Substitutions in a nanobody against a YgiT-type zinc finger domain protein

The target is a YgiT-type zinc finger domain protein from candidate division NC10.

Target sequence: MKCDICGKNSAKVRRLTQPVGRDSSSFLVRNVPVVSCLSCGESYLTAETLKELERMRLHWRELTKQEKVPVATFVGAA

Starting nanobody, numbered sequentially like the target: QVQLVESGGGVVQPGRSLRLSCAASGSIFSITKAGWYRQAPGKQRELVASINVRRGETNYADSVKGRFTISRDNSKNTMYLQMNSLKPEDTAVYYCYALVRLLDFFIFNFKVPYWGQGTQVTVSS

Structure prediction before any mutation:
Amino acid sequence: MKCDICGKNSAKVRRLTQPVGRDSSSFLVRNVPVVSCLSCGESYLTAETLKELERMRLHWRELTKQEKVPVATFVGAA
Amino acid sequence: QVQLVESGGGVVQPGRSLRLSCAASGSIFSITKAGWYRQAPGKQRELVASINVRRGETNYADSVKGRFTISRDNSKNTMYLQMNSLKPEDTAVYYCYALVRLLDFFIFNFKVPYWGQGTQVTVSS
């Protein structure tokens, strides 16, 4: 597909799991389409994807299920 | 809500200069990359110039190297394209773009591209 940044026909959609939100109100979204260009190396979200993520953030309580995730805490000085 | 607004286009004679401006406004955390594309009638949109904001690296299309210069004013979120020695083949609608991290939306290592409405540049006798 055509890259929105460099204009070359070398972009692919990759489906990734991404955290959305901040701190205690964050949640994971699976299958997020991320456009990645093999020519210029940029990765970006389309406007359609951003709009959907914003909708999901507003309605996250209704749209999410609780799942177990391994969690580590960084220990050490910055 | 990010908006890009171009200005500075017009009609000029060959050999003259124009300076395009692109002002960015809205809920911007940072601009990571910005640049200019152009599209002539019946042709595909082509990259003219770009700048990687963090590295300061610039790139130009071969057809404009040595004639066009991209620059930024970080304090105003404004980008410029200085176009010298204009030729009839530079006639096109010029679009600015910016790859933006949004202030109110936080996804690690992802950016959103925004485009201006375009400004016409016509180079003719």

None of these binders has been made or assayed, and all structures and binding effects are predictions.

Bearing D104E+P113Y, the binder is predicted to bind less strongly than the starting design, our first reference. In CDR3, Asp104 had hydrogen-bonded through its backbone to target Arg57, while Pro113 lay against target Ile5 and Tyr44. The mutant cannot be placed reliably, and neither substitution can be singled out.

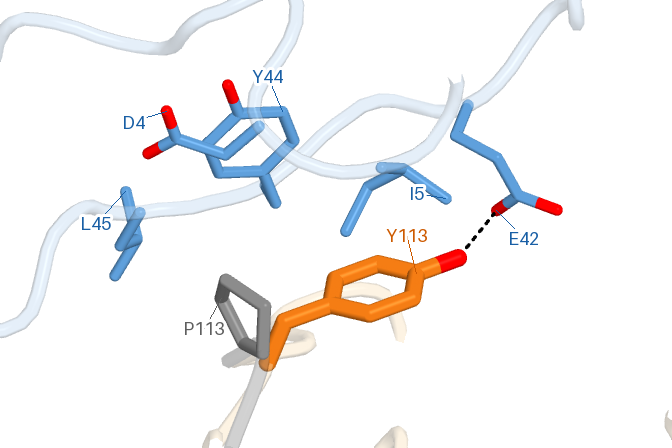
P113Y near target Asp4, Ile5, Glu42, Tyr44 and Leu45, with the old side chain gray, the new one orange and target residues blue. Dashes in these pictures mark polar contacts in a single prediction; the description keeps to bonds found in a majority of the models.

The K33D mutant should bind less avidly than the reference. Lys33, in CDR1, touches target Ile5 and forms a salt bridge with target Glu42. Aspartate yields no dependable model, plausibly because it replaces that attraction with repulsion between two acids.

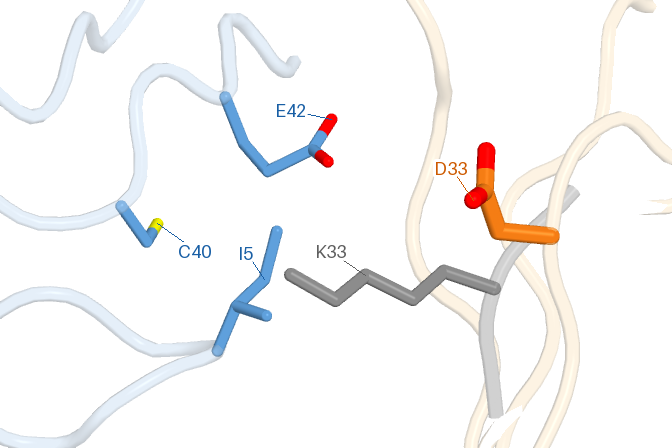
K33D near target Ile5, Cys40 and Glu42.

Under P113L, predicted affinity goes up sharply. Leu113 keeps proline's contact with target Tyr44, trades Ile5 for Asp4, and adds backbone hydrogen bonds with target Leu45 and Ala47. Proline lacks an amide hydrogen, so replacing it probably lets CDR3 pair more fully with the target's strand. The binder's Leu99 also reaches Tyr44, and its framework Tyr37 shifts a hydrogen bond from the backbone of target Ile5 to that of Asp4. This mutant becomes the reference.

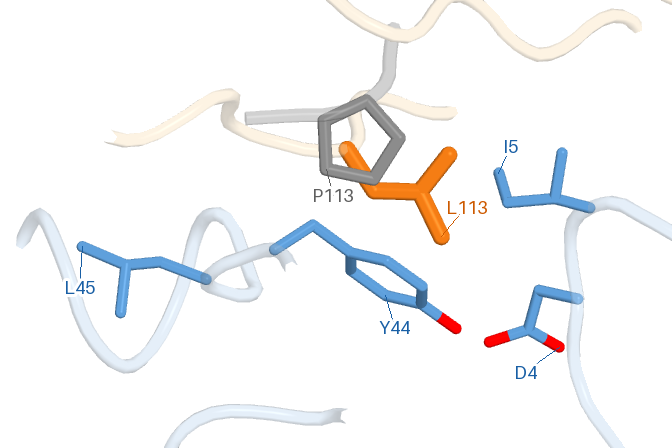
P113L near target Asp4, Ile5, Tyr44 and Leu45.

With E57T+F106I, the binder is expected to bind with roughly unchanged strength. Position 57, in CDR2, makes no lasting contact either way. In CDR3, Phe106 only grazes target Arg22, whereas Ile106 nestles against target Val20, Leu50, Leu53, Glu54 and Arg57 and pairs its backbone with Gly21. These contacts bring no clear gain, and the reference stays.

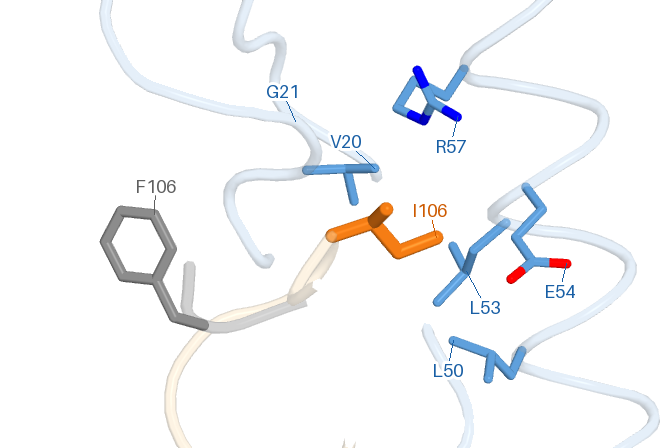
F106I near target Val20, Gly21, Leu50, Leu53, Glu54 and Arg57, with the old binder overlaid on the new pose.

The Y97W+L113R mutant should bind less avidly than the reference. Arg113 keeps leucine's contacts and adds a salt bridge with target Asp4. At the base of CDR3, Trp97 still touches target Ile5 but loses tyrosine's hydrogen bond to its backbone. The binder's Lys33 also leaves Ile5. Either substitution could be responsible, but a new salt bridge evidently does not guarantee a gain.

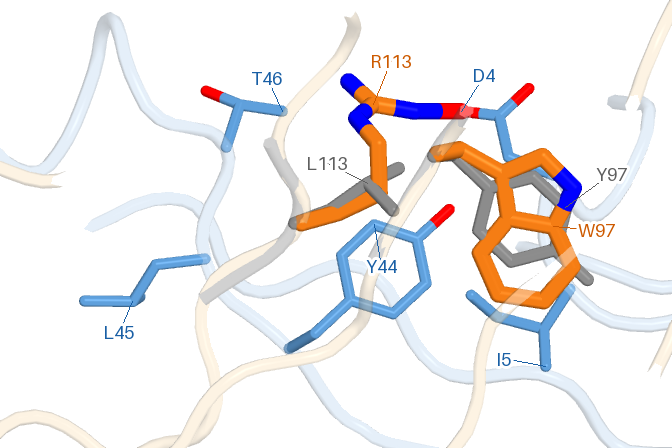
Y97W+L113R near target Asp4, Ile5, Tyr44, Leu45 and Thr46.

Under F106I alone, computed affinity holds steady. Ile106 again covers target Val20 and the helix from Leu50 to Arg57, and bonds to the Gly21 backbone. The binder's Ile107 moves from target Val20 to Gln18 and Leu45. The loop may be exchanging one comparable arrangement for another, and the substitution is not kept.

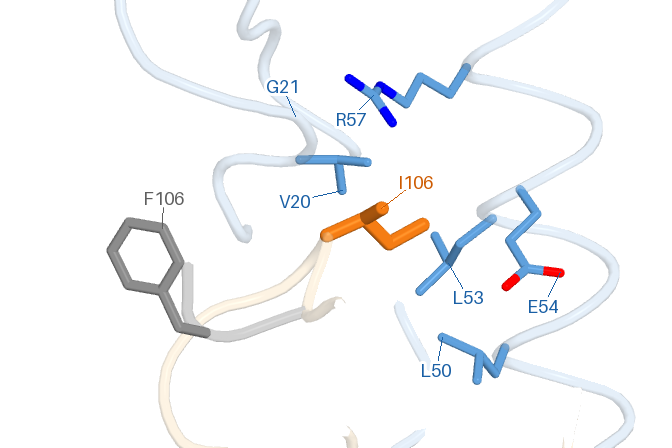
F106I near target Val20, Gly21, Leu50, Leu53, Glu54 and Arg57, with the old binder superimposed on the new pose.

Bearing L99G+F108I, the binder is predicted to bind far less strongly. Its Leu99 had rested on target Ile5, Glu42 and Tyr44, while Phe108, also in CDR3, had no persistent partner. No trustworthy pose emerges. Glycine removes a packing side chain and loosens the backbone, making it the likelier cause, though it is not tested alone.

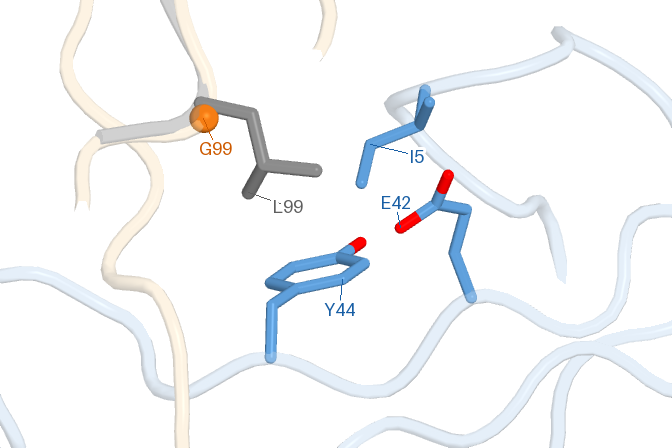
L99G near target Ile5, Glu42 and Tyr44.

The L113Y mutant should bind much less avidly than the reference. Leucine had fitted against target Asp4 and Tyr44, and with tyrosine the binding mode becomes uncertain. Tyrosine also has an amide hydrogen, so that alone is not enough. Its ring is probably too bulky here.

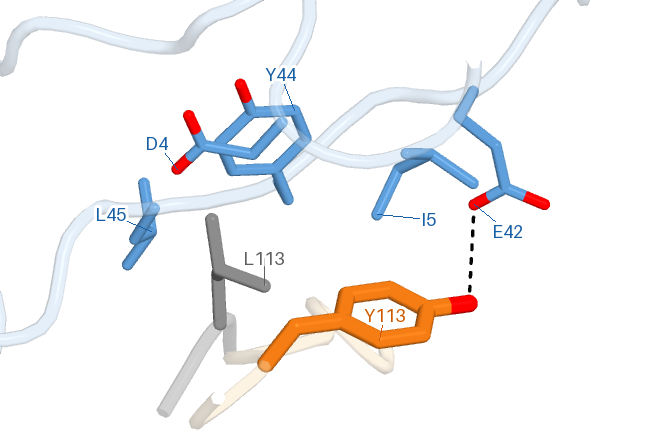
L113Y near target Asp4, Ile5, Glu42, Tyr44 and Leu45.

Under F110I+L113K, predicted affinity goes down steeply. Phe110, in CDR3, had covered target Gln18, Val34 and Leu45, and Leu113 had adjoined target Asp4 and Tyr44. Lysine might be expected to suit Asp4, but the complex cannot be modelled with confidence, and the two effects cannot be separated.

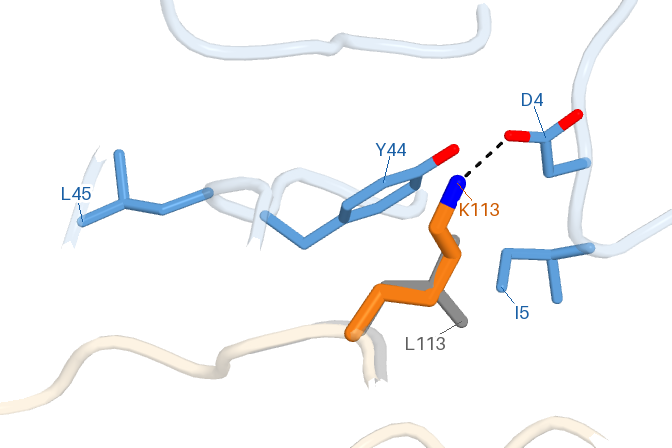
L113K near target Asp4, Ile5, Tyr44 and Leu45.

With L99A+L102P, the binder is expected to bind far less strongly. Ala99 only brushes target Ile5, giving up leucine's contacts with Glu42 and Tyr44. Position 102, in CDR3, skims target Leu50 before and after, and the binder's Leu113 loses its hydrogen bond with target Ala47. Shrinking residue 99 probably leaves a gap, although proline may also distort the loop.

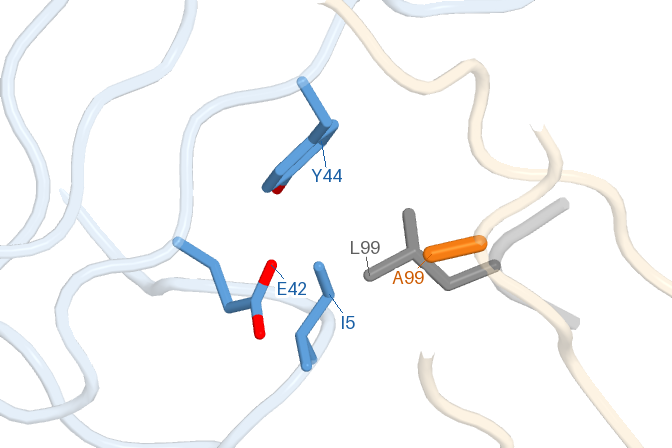
L99A near target Ile5, Glu42 and Tyr44.

The E57T mutant should bind about as well as the reference. Neither glutamate nor threonine at this binder position engages the target steadily, which probably explains why removing the charge matters little. It is not carried forward.

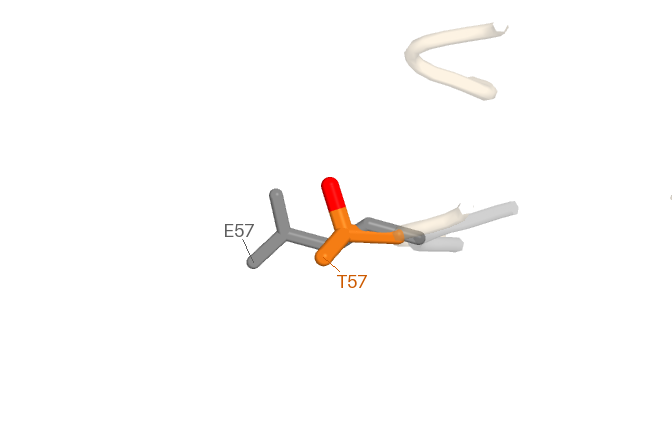
E57T, with no target residue close enough to be drawn.

Under L113V, computed affinity is essentially unchanged. Val113 keeps the contact with target Tyr44 and the backbone bond with Leu45, touches Ile5 instead of Asp4, and drops the bond with Ala47. That last bond therefore seems dispensable, while a compact aliphatic residue paired with Leu45 may be what counts. The reference retains leucine.

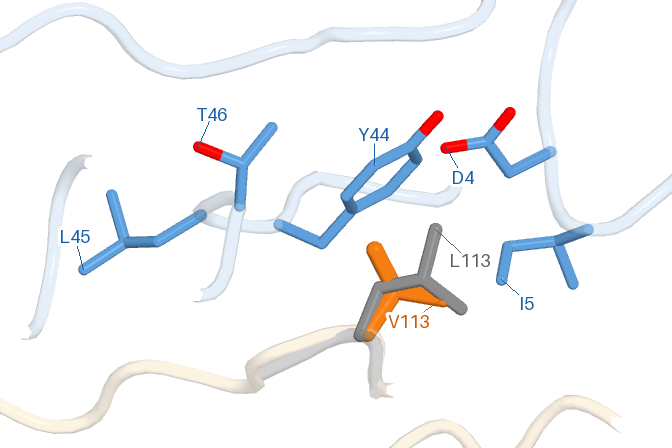
L113V near target Asp4, Ile5, Tyr44, Leu45 and Thr46.

Bearing V112M+L113M, the binder is predicted to bind much less strongly. Its Val112 had sat among target Leu45, Ala47 and Leu50, next to the backbone bonds made by Leu113. The mutant has no convincing placement. Two longer, more flexible side chains may fit poorly where the chains run so close.

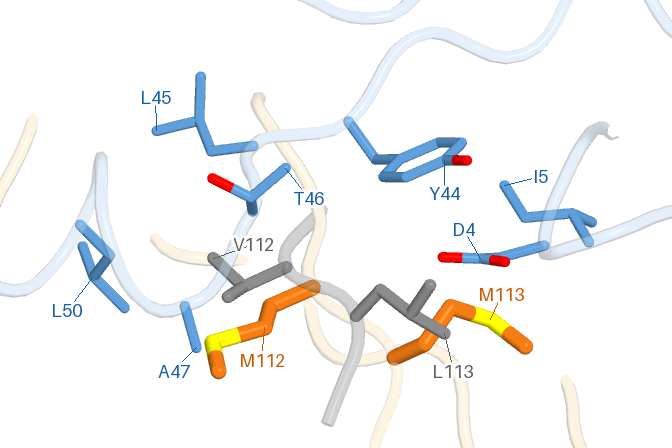
V112M+L113M near target Asp4, Ile5, Tyr44, Leu45, Thr46, Ala47 and Leu50.

The L102V+L113M mutant should bind less avidly than the reference. Val102, like leucine, hardly reaches target Leu50. Met113 preserves leucine's contacts and adds target Ile5, while the binder's Ile107 slips off target Val20. These small changes do not readily explain the decline.

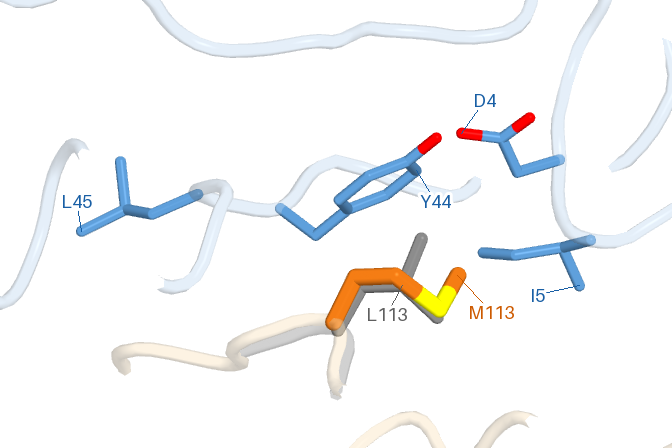
L113M near target Asp4, Ile5, Tyr44 and Leu45.

Under Y97R+L99I, predicted affinity falls a long way. Both original binder residues pressed on target Ile5, and Tyr97 also hydrogen-bonded to its backbone. The new pose is too uncertain to read. A charge beside this hydrophobic residue, or isoleucine's different branching, could each spoil the fit.

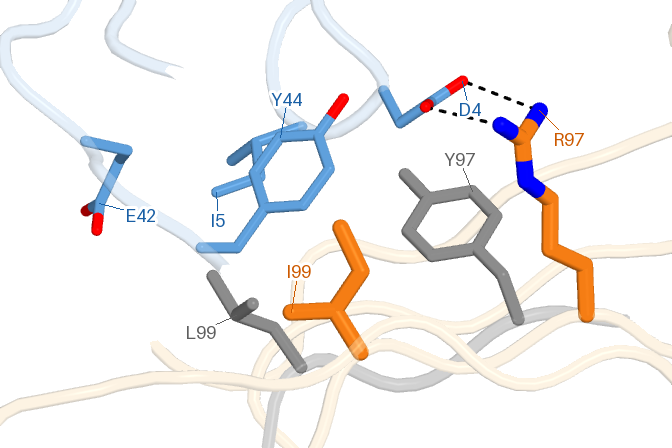
Y97R+L99I near target Asp4, Ile5, Glu42 and Tyr44.

Given F110K, the binder is expected to bind with about the same strength, and the reference stands. Phenylalanine lay across target Gln18, Val34 and Leu45, whereas lysine only skirts Gln18 and Leu45. The ring apparently contributes less than its contacts suggest. This casts suspicion on Lys113 in the earlier F110I+L113K mutant, although isoleucine at 110 could behave differently from lysine.

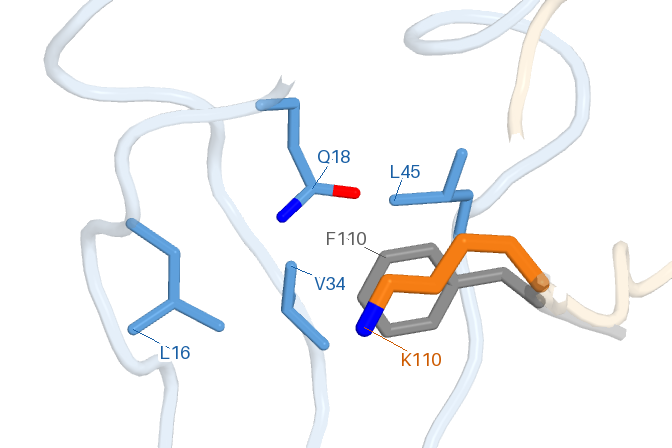
F110K near target Leu16, Gln18, Val34 and Leu45.

The F105S+F106I mutant should bind more avidly than the reference. Phe105, in CDR3, had touched target Leu50, while Ser105 merely approaches target Arg22. Ile106 settles on target Val20, Leu53, Glu54 and Arg57 and bonds to the Gly21 backbone, and the binder's Ile107 again shifts to target Gln18 and Leu45. Because F106I alone was neutral, serine appears to make the difference, at least alongside isoleucine. In the starting design Phe105 occupied much of this patch, so removing it may relieve competition. The pair enters the reference.

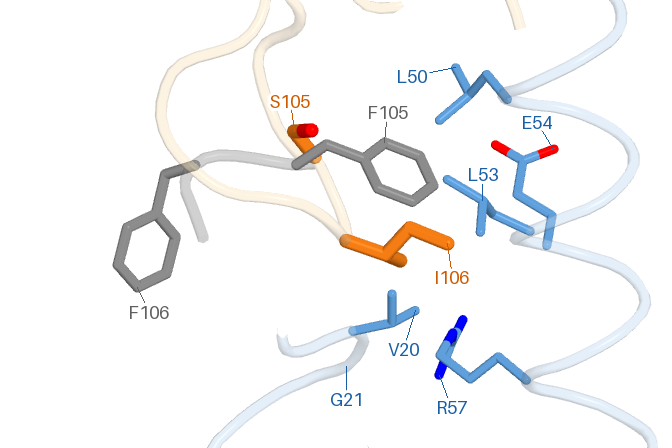
F105S+F106I near target Val20, Gly21, Leu50, Leu53, Glu54 and Arg57, with the old binder overlaid on the new pose.

Under I28T+K33R, computed affinity holds about level. Position 28, in CDR1, has no regular target partner in either form. Arg33 reproduces lysine's contact with target Ile5 and its salt bridge with Glu42, consistent with either positive side chain serving here. The reference is unchanged.

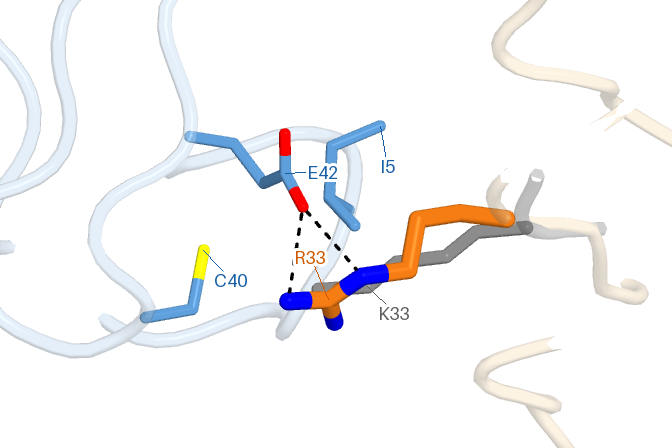
K33R near target Ile5, Cys40 and Glu42.

Bearing K33R+F108P, the binder is predicted to bind more strongly. Arg33 maintains the contacts with target Ile5 and Glu42 and now also hydrogen-bonds to the backbone of target Cys40. Pro108, like phenylalanine, makes no sustained contact but may stiffen CDR3 in a useful shape. The neutral result of I28T+K33R hints that proline matters, though neither substitution is tested alone. Both are kept.

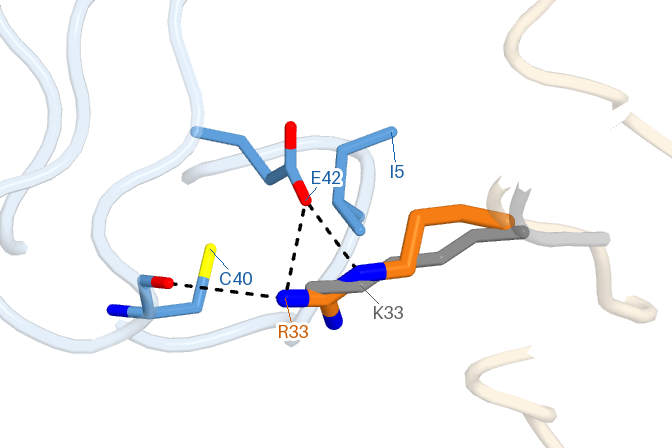
K33R beside target Ile5, Cys40 and Glu42.

This last mutant is the best overall. It carries K33R+F105S+F106I+F108P+L113L's leucine in place of the starting Pro113, has a confidently modelled interface, and is predicted to bind far more strongly than the starting design.

Final sequence: QVQLVESGGGVVQPGRSLRLSCAASGSIFSITRAGWYRQAPGKQRELVASINVRRGETNYADSVKGRFTISRDNSKNTMYLQMNSLKPEDTAVYYCYALVRLLDSIIPNFKVLYWGQGTQVTVSS

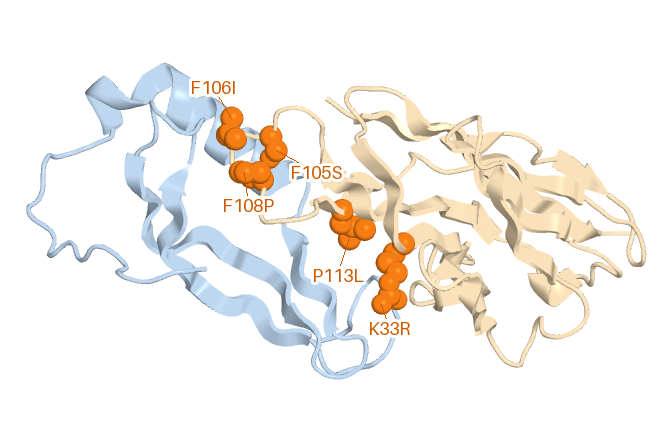
The final complex, with the target pale blue, the binder pale orange and side chains that differ from the start as orange spheres.

The predictions favor a binder that pairs its CDR3 backbone with target Leu45 through positions 111 and 113, with a compact aliphatic residue, leucine or valine, at 113 against target Tyr44. They favor lysine or arginine at binder position 33 facing target Glu42, which the binder's Lys111 also engages. Tyr97 and Leu99 are best retained around target Ile5, as is Val112 by target Leu50, although these were only changed in pairs. On target Val20 and the neighboring helix, the preferred arrangement is binder Ile106 with a small residue, serine, at 105, possibly helped by Pro108. Binder positions 57 and 110 tolerate threonine and lysine, respectively.

The predictions argue against an acid at binder position 33 and proline or tyrosine at 113. Less conclusively, they disfavor long, flexible side chains at 113 and small ones at 99.